Interviewer: How does a small helical protein grip a surface where exposed nonpolar side chains lie among charged ones? That is the problem at this site on deoxycytidylate deaminase from Caudoviricetes.

The target sequence: MHSWDKRFMEMAELVASWSKDPRTKVGCVLADSKHRVLGVGYNGFPRGVNDRDDRYANREVKLAMVKHAEENAVFNAAKHDLSDAVAYVTLAPCSSCAGTLIQAGVRRVVFPEPDPEHMTRHYGNYELMLQMLSEARVLKSVITKEGVIK

The starting minibinder, 67 residues long: DEEEEYERPEYLQEMLIVLMNVMRDFEDSDEAFKAMIEFLKRLGKKKLSREEFMDEVMEFLRRLRKN

Modelled complex:
């Protein structure tokens, strides 16, 4: 457990590093129960949309055009059955992306413990995200700053 | 210059999936996993064509089998 969950989180961090977002880089890895990688995604513009640096530098434009890592990972894995998949995300998903993972049939979501400053700004959305996962019976695993999975 | 950046994510995704599936079957060790991560970090910093990417991946896999 510890070895593979940590490996896939480290892989998700690598995927995050591919993002051109100047402020927040997020990565997501989808893997099955046999530890096969089904798809990966990072926050970025959709396929075919020019990935210009000036668009990322303009916050309003970036927010209008960017897709989240979780959504990109799910669509990049679209040819696979995700009902046995675990999603490894380098940042706690927002409620919208939790909805995407639920609709995809993902069985478990793994993400790092949010820092206190982020929680202050996003607490309500985070609580809704957790409630959605619980109601849909999608398991969650939170990685502490010490690297312990809870 | 921007057109090549759009295609890089797809190559990296495909290569990650191939490498992980090969490593899962043949080289299930923390050392091999770390080597794969470092290899992909180096490739991610390069401006390579699809064929050059595939050549690098095949060479990496050849080295893993020697260990």

Designer: It must cover greasy patches without stranding charges away from water. Here the binder's first helix runs across target M11, W18, V37 and V40, while its second meets target R7 and L14. All structures and binding effects are computational predictions, not experimental measurements.

Interviewer: Begin with Y6R and F33M. Y6, in the binder's first helix, grazes target V49; F33, in the second, rests on target R7 and E10. True or false: this mutant binds about as well as the start?

Designer: False; it is predicted to bind worse, with no reliable pose. Losing two aromatic rings may remove useful packing surface, though their effects cannot be separated. The start remains the working design.

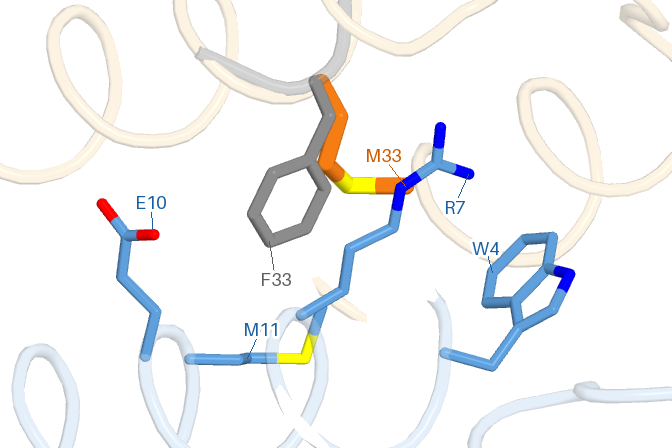
F33M, overlaid on the earlier pose, near target W4, R7, E10 and M11, with the old side chain gray, the new one orange and target residues blue. Throughout, dashed lines are the polar contacts of just the one model drawn; the text counts only contacts that most of the models share.

Interviewer: Explain what M20L with N21F does. In the first helix, M20 nestles against target W4, M11 and V37, while N21 brushes target R36 and V37.

Designer: The pair impairs predicted binding and leaves the placement uncertain, so it is dropped. Branched leucine may fit less well than flexible methionine, or phenylalanine may crowd its neighbors.

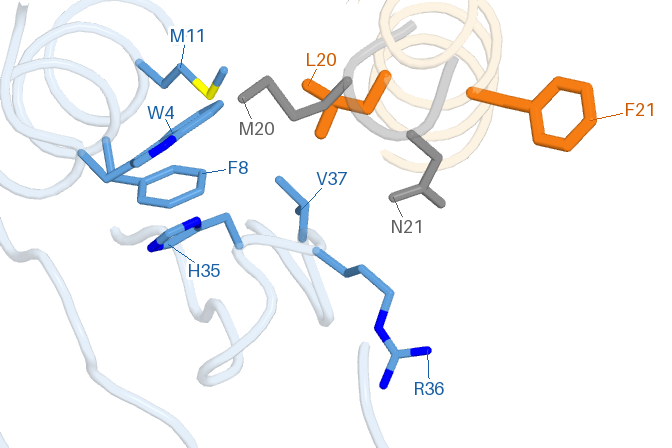
M20L and N21F near target W4, M11, R36 and V37.

Interviewer: Binder E10 lies against target R47, and S29, starting the second helix, skims target R7. Do E10R and S29I strengthen or weaken the complex?

Designer: They strengthen it in the prediction, and both enter the working design. I29 packs against target W4 and R7, while binder F33 gains target M11 and binder I37 gains target L14. R10 brings like charge near target R47, so the added nonpolar packing is the likelier explanation.

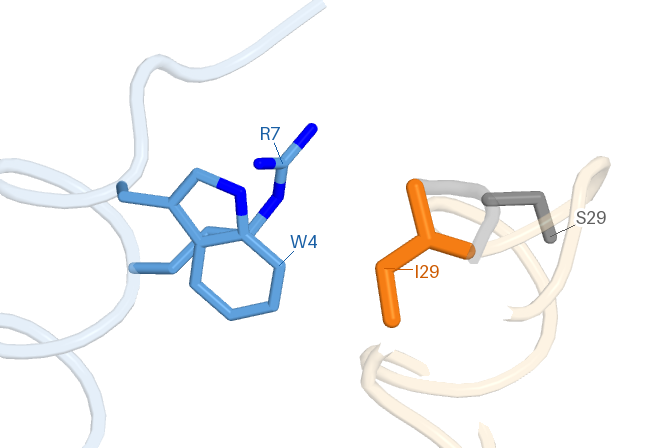
S29I beside target W4 and R7.

Interviewer: Next, N21H and D30K. Binder N21 only brushes target R36 and V37; D30, in the second helix, forms a salt bridge with target R7. Is binding about equal to the working design's?

Designer: No, predicted binding is far worse, and no dependable pose emerges. Lysine would put a positive charge where an acid paired with arginine, a plausible cause, though histidine may contribute.

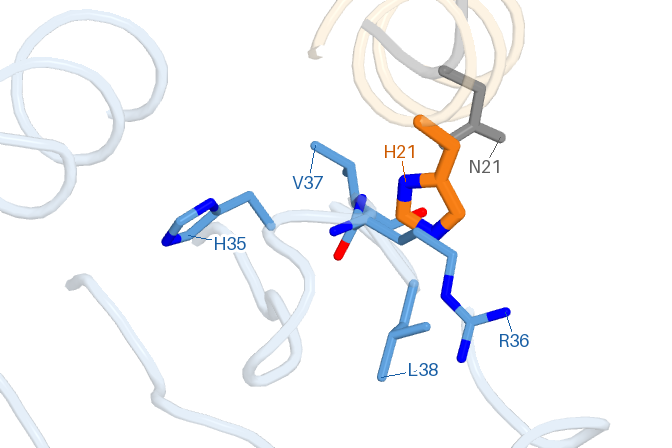
N21H, overlaid on the earlier pose, near target H35, R36 and V37.

Interviewer: What do N21D and I29L do? Binder N21 has that same light contact, and I29 covers target W4 and R7.

Designer: They leave predicted binding about unchanged, so the working design stays. L29 keeps both partners, and D21 just reaches target R36. Binder Q13 trades its hydrogen bond to target N76 for bonds to the backbone there and at V40. Either large aliphatic residue seems to suit position 29.

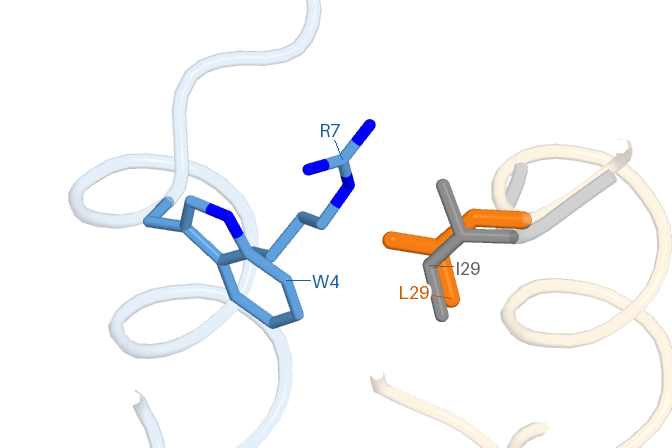
I29L beside target W4 and R7.

Interviewer: In the first helix, P9 rests on target Y42 and R10 sits near positive target R47. Do P9F and R10D strengthen or weaken the complex?

Designer: Neither, by the prediction, and they are not kept. F9 touches target W18 and Y42, and D10 forms a salt bridge with target R47, while binder Q13 loses target W18 and binder E5 nears negative target D51. Gains and losses may cancel; an attractive new contact guarantees nothing.

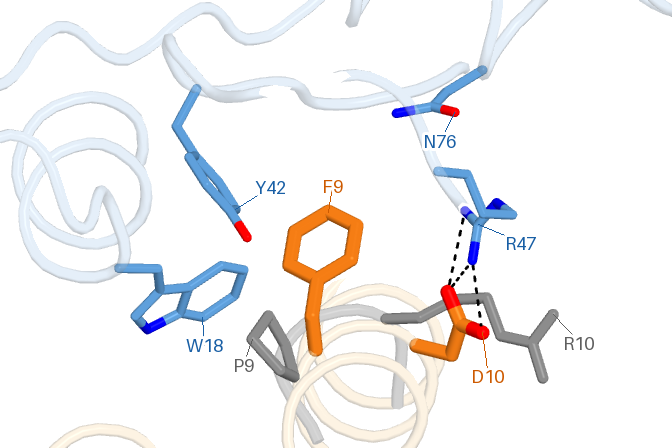
P9F and R10D near target W18, Y42 and R47.

Interviewer: Now E2W and P9K. E2, near the binder's amino terminus, has no steady partner, and P9 rests on target Y42. True or false: binding stays about equal?

Designer: False; this mutant is predicted to bind far better and becomes the working design. W2 lies across the target loop at G48, V49 and N50. K9 packs against target W18 and hydrogen-bonds to its backbone, although binder Q13 loses its bond to target N76. The broad indole probably extends the interface, and replacing proline may steady the helix, but neither substitution is isolated.

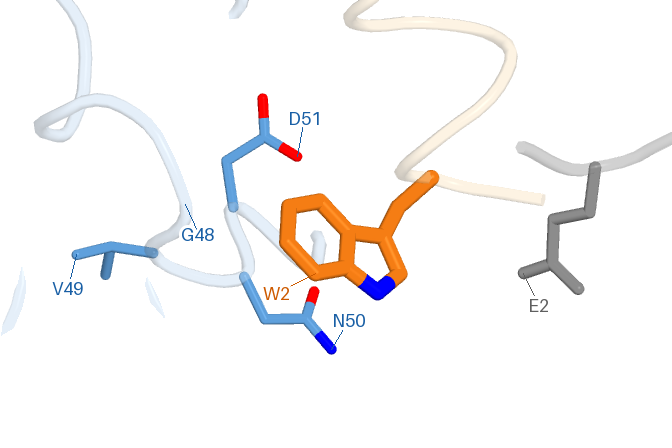
E2W near target G48, V49 and N50, with the old binder overlaid on the new pose.

Interviewer: Explain the effect of Q13L with I29V. Q13, midway along the first helix, contacts target W18 and V40; I29 covers target W4 and R7.

Designer: Predicted binding falls sharply. L13 adds target V15 and Y42, but the shorter V29 loses target R7, and binder K9 stops packing on target W18. Those losses may outweigh the extra contacts, or this spot may prefer glutamine's polar tip.

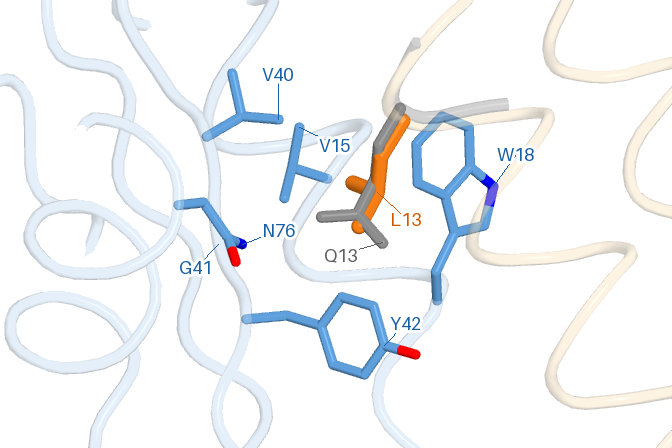
Q13L among target V15, W18, V40 and Y42.

Interviewer: Do E5A and Q13K strengthen or weaken the complex? E5, early in the first helix, pairs with target K20, and Q13 contacts target W18 and V40.

Designer: They greatly weaken the modelled complex. A5 has no steady partner, while K13 keeps both contacts and adds target Y42. The missing salt bridge could be responsible, as could a charge pushed into largely nonpolar surroundings.

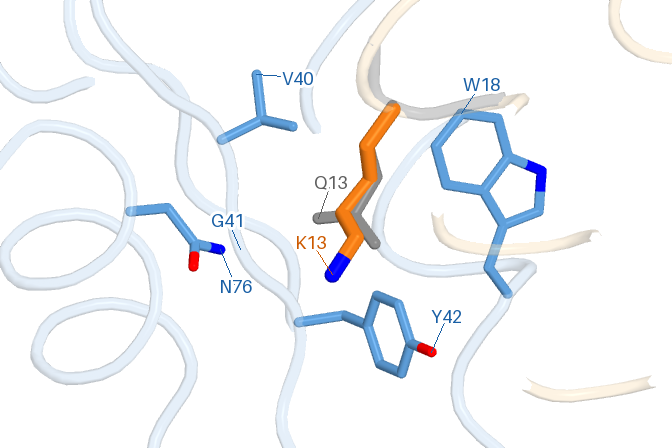
Q13K near target W18, V40 and Y42.

Interviewer: Take I17H and K41M. I17, in the first helix, packs against target V37; K41, in the second, scarcely reaches target L14. Is binding about equal?

Designer: No, it is predicted to be far worse, without a trustworthy pose. A polar imidazole probably suits valine less well than isoleucine does, though methionine's part is unknown.

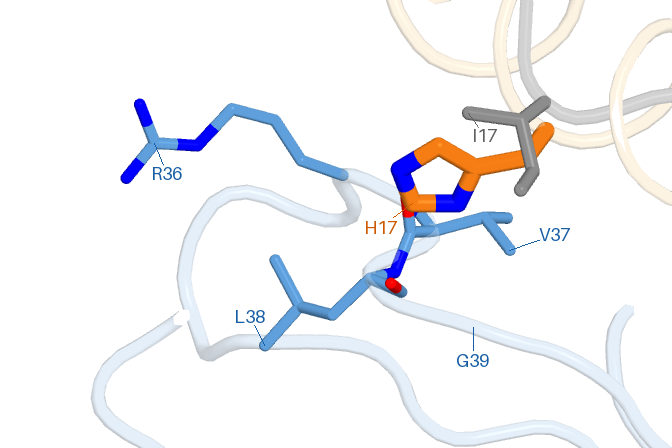
I17H, overlaid on the earlier pose, near target R36, V37 and G39.

Interviewer: What about R24K with D30E? R24, late in the first helix, lies against target W4 and like-charged R36 and hydrogen-bonds to the backbone of target K34. D30 pairs with target R7.

Designer: Predicted binding is essentially unchanged, and the working design stands. K24 preserves those contacts and adds target H35, and E30 keeps the salt bridge, though binder F33 loses target M11. Retaining each charge apparently preserves what matters.

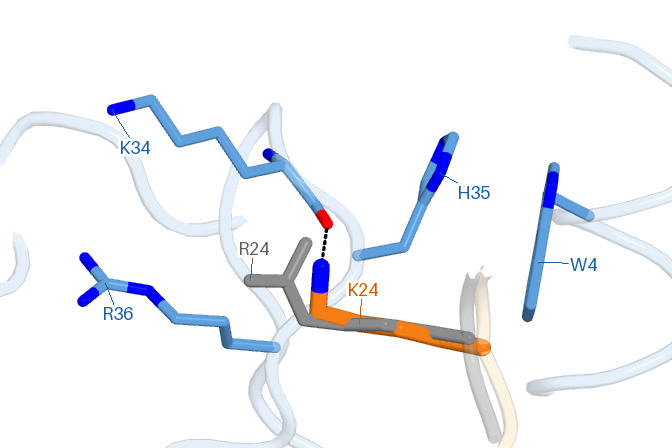
R24K near target W4, K34, H35 and R36.

Interviewer: Binder L16 sits among target M11, W18 and V37, and D30 pairs with target R7. Do L16E and D30E strengthen or weaken the complex?

Designer: They weaken it greatly in the prediction. The binder adopts a different pose, where neither glutamate has a steady partner. Since D30E was tolerated alongside R24K, suspicion falls on L16E: burying a carboxylate in a nonpolar patch sacrifices its hydration.

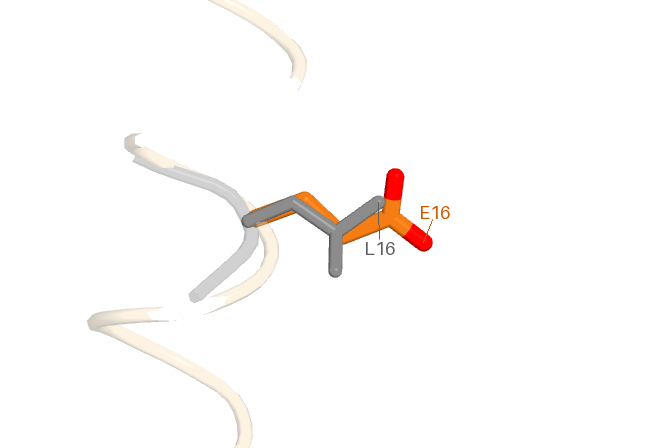
L16E, with the old binder overlaid on the new pose and no target residue close enough to draw.

Interviewer: Consider R10E and R24E. Binder R10 now has no steady contact; R24 touches target W4, R36 and the K34 backbone. True or false: binding is about equal?

Designer: False; predicted binding is far worse, even though E10 forms a salt bridge with target R47 and E24 with target R36. An acid at position 10 was tolerated earlier, so the likelier cost is at 24, which loses its tryptophan packing and backbone hydrogen bond.

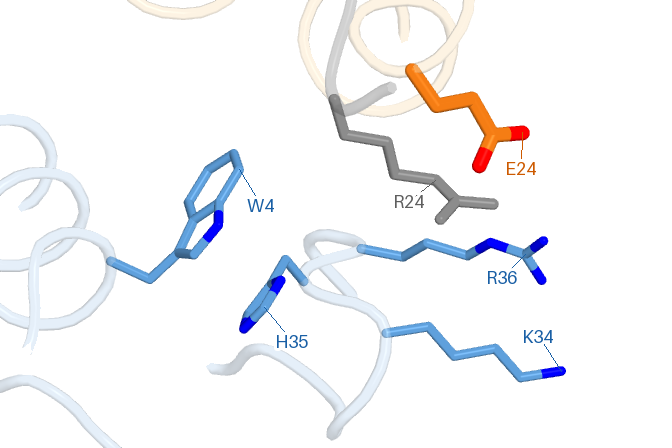
R24E near target W4, K34 and R36.

Interviewer: Explain what W2N and I29D do. Binder W2 covers target G48, V49 and N50, and I29 covers target W4 and R7.

Designer: They severely impair predicted binding. N2 merely grazes target N50 and D51, D29 hardly reaches target R7, and binder I37 loses target L14. A few contacts appear elsewhere, but these small polar residues probably cannot replace the lost packing.

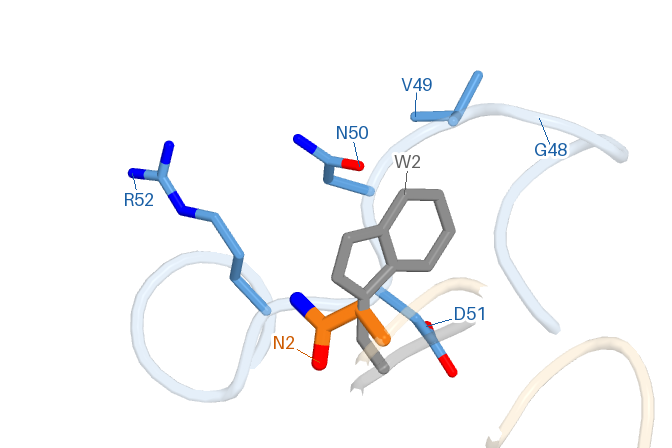
W2N near target G48, V49, N50 and D51.

Interviewer: Do E5F and R24Q strengthen or weaken the complex? Binder E5 pairs with target K20, and R24 meets target W4, R36 and the K34 backbone.

Designer: The prediction is far weaker, with no convincing placement. Phenylalanine cannot form the salt bridge, and glutamine is shorter than arginine and uncharged. Either could account for it.

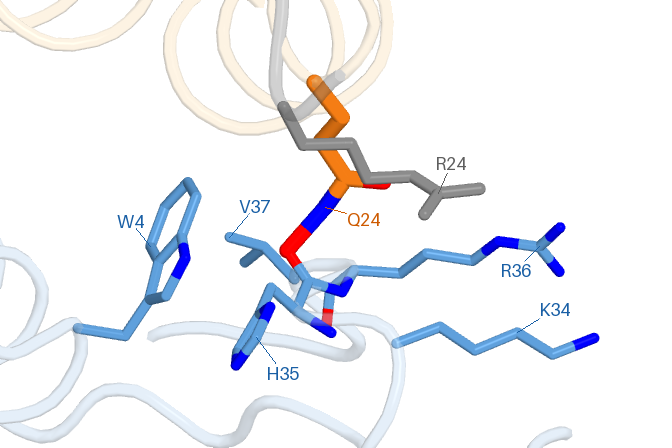
R24Q near target W4, K34 and R36.

Interviewer: Then W2Y and D30Y. Binder W2 lies on the target's G48 to N50 loop, and D30 pairs with target R7. Is binding about equal?

Designer: No, it is computed to be far worse, and the pose is unresolved. Tyrosine offers less surface than tryptophan and lacks aspartate's charge. With both changed, this does not show whether tyrosine alone could serve at position 2.

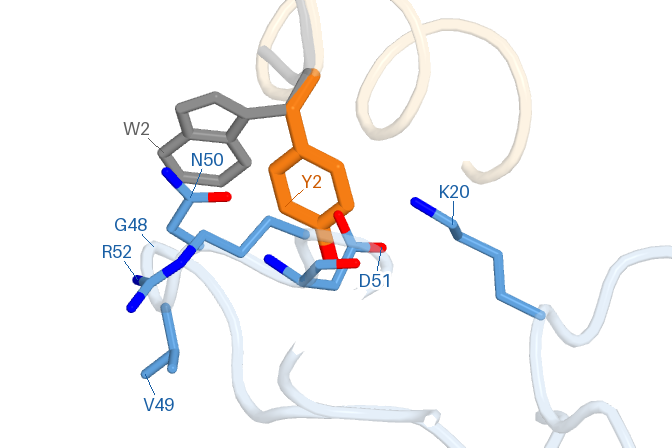
W2Y, overlaid on the earlier pose, near target G48, V49 and N50.

Interviewer: What is the effect of L16I with I37G? Binder L16 contacts target M11, W18 and V37; I37, in the second helix, rests on target L14.

Designer: Predicted binding drops steeply, and no pose can be trusted. Isoleucine branches closer to the backbone and may fit poorly, while glycine removes a side chain and tends to destabilize helices.

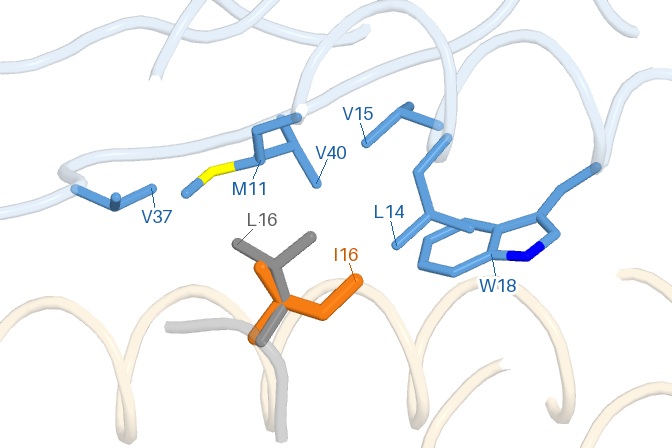
L16I, overlaid on the earlier pose, among target M11, W18 and V37.

Interviewer: Binder K9 packs against target W18 and bonds to its backbone, and L16 contacts target M11, W18 and V37. Do K9F and L16M strengthen or weaken the complex?

Designer: They weaken it, as modelled. F9 touches target W18, V40, Y42 and N76 but cannot make lysine's hydrogen bond. M16 gains target L14 and V15 while losing V37, and binder I37 also loses target L14. The wider contacts may not repay those losses.

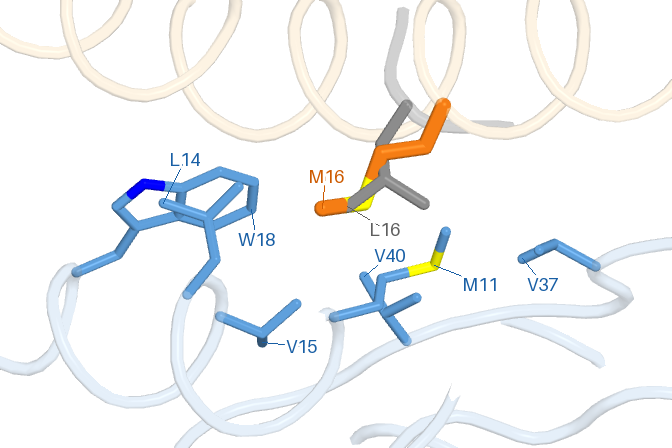
L16M among target M11, L14, V15, W18 and V37.

Interviewer: Take W2H and I37K. Binder W2 covers target G48, V49 and N50, and I37 rests on target L14. True or false: binding is about equal?

Designer: False; the mutant is predicted to bind worse. H2 retains only target N50, and K37 exchanges leucine packing for a salt bridge with target E10. That exchange probably fails to make up for the reduced nonpolar coverage.

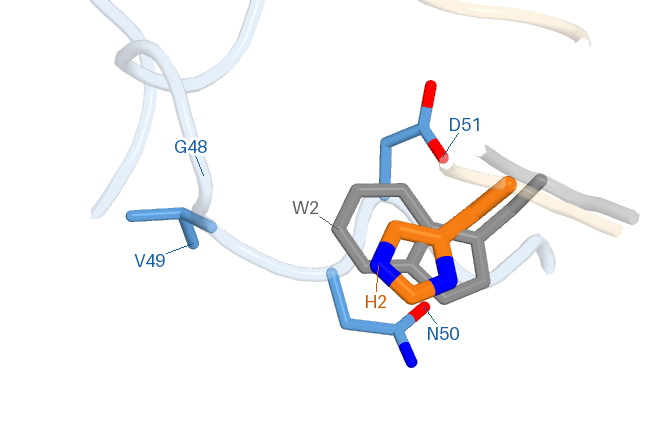
W2H near target G48, V49 and N50.

Interviewer: Which design comes out best overall?

Designer: The working design carrying E2W, P9K, E10R and S29I. It is predicted to bind far better than the start, with a confidently modelled interface.

Its sequence: DWEEEYERKRYLQEMLIVLMNVMRDFEDIDEAFKAMIEFLKRLGKKKLSREEFMDEVMEFLRRLRKN

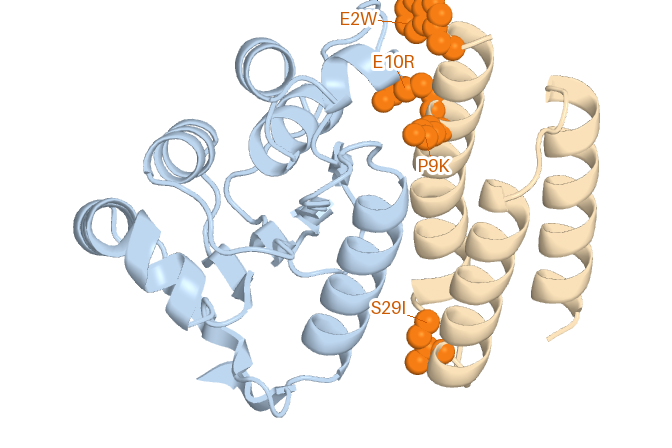
The final complex, with the target pale blue, the binder pale orange and side chains that differ from the start as orange spheres.

Interviewer: What does this target want from a binder?

Designer: Because substitutions came in pairs, individual preferences are inferences. The predictions favor a nonpolar center, with binder L12, L16, I17 and M20 covering target W4, M11, W18 and V37. They favor tryptophan at binder position 2 for the target's G48 to N50 loop, and isoleucine or leucine at 29 for target W4 and R7. Binder F33 adds packing around target R7 and M11, and binder I37 and L40 cover target L14.

Around that center, they favor binder K9 and Q13 against target W18, arginine or lysine at 24 to reach the target's K34 backbone, and acids at 5 and 30 for target K20 and R7. Binder position 10 seems permissive. What they disfavor is charge in the nonpolar center, shrinking the large packing residues, and giving up packing or a backbone hydrogen bond for a new salt bridge.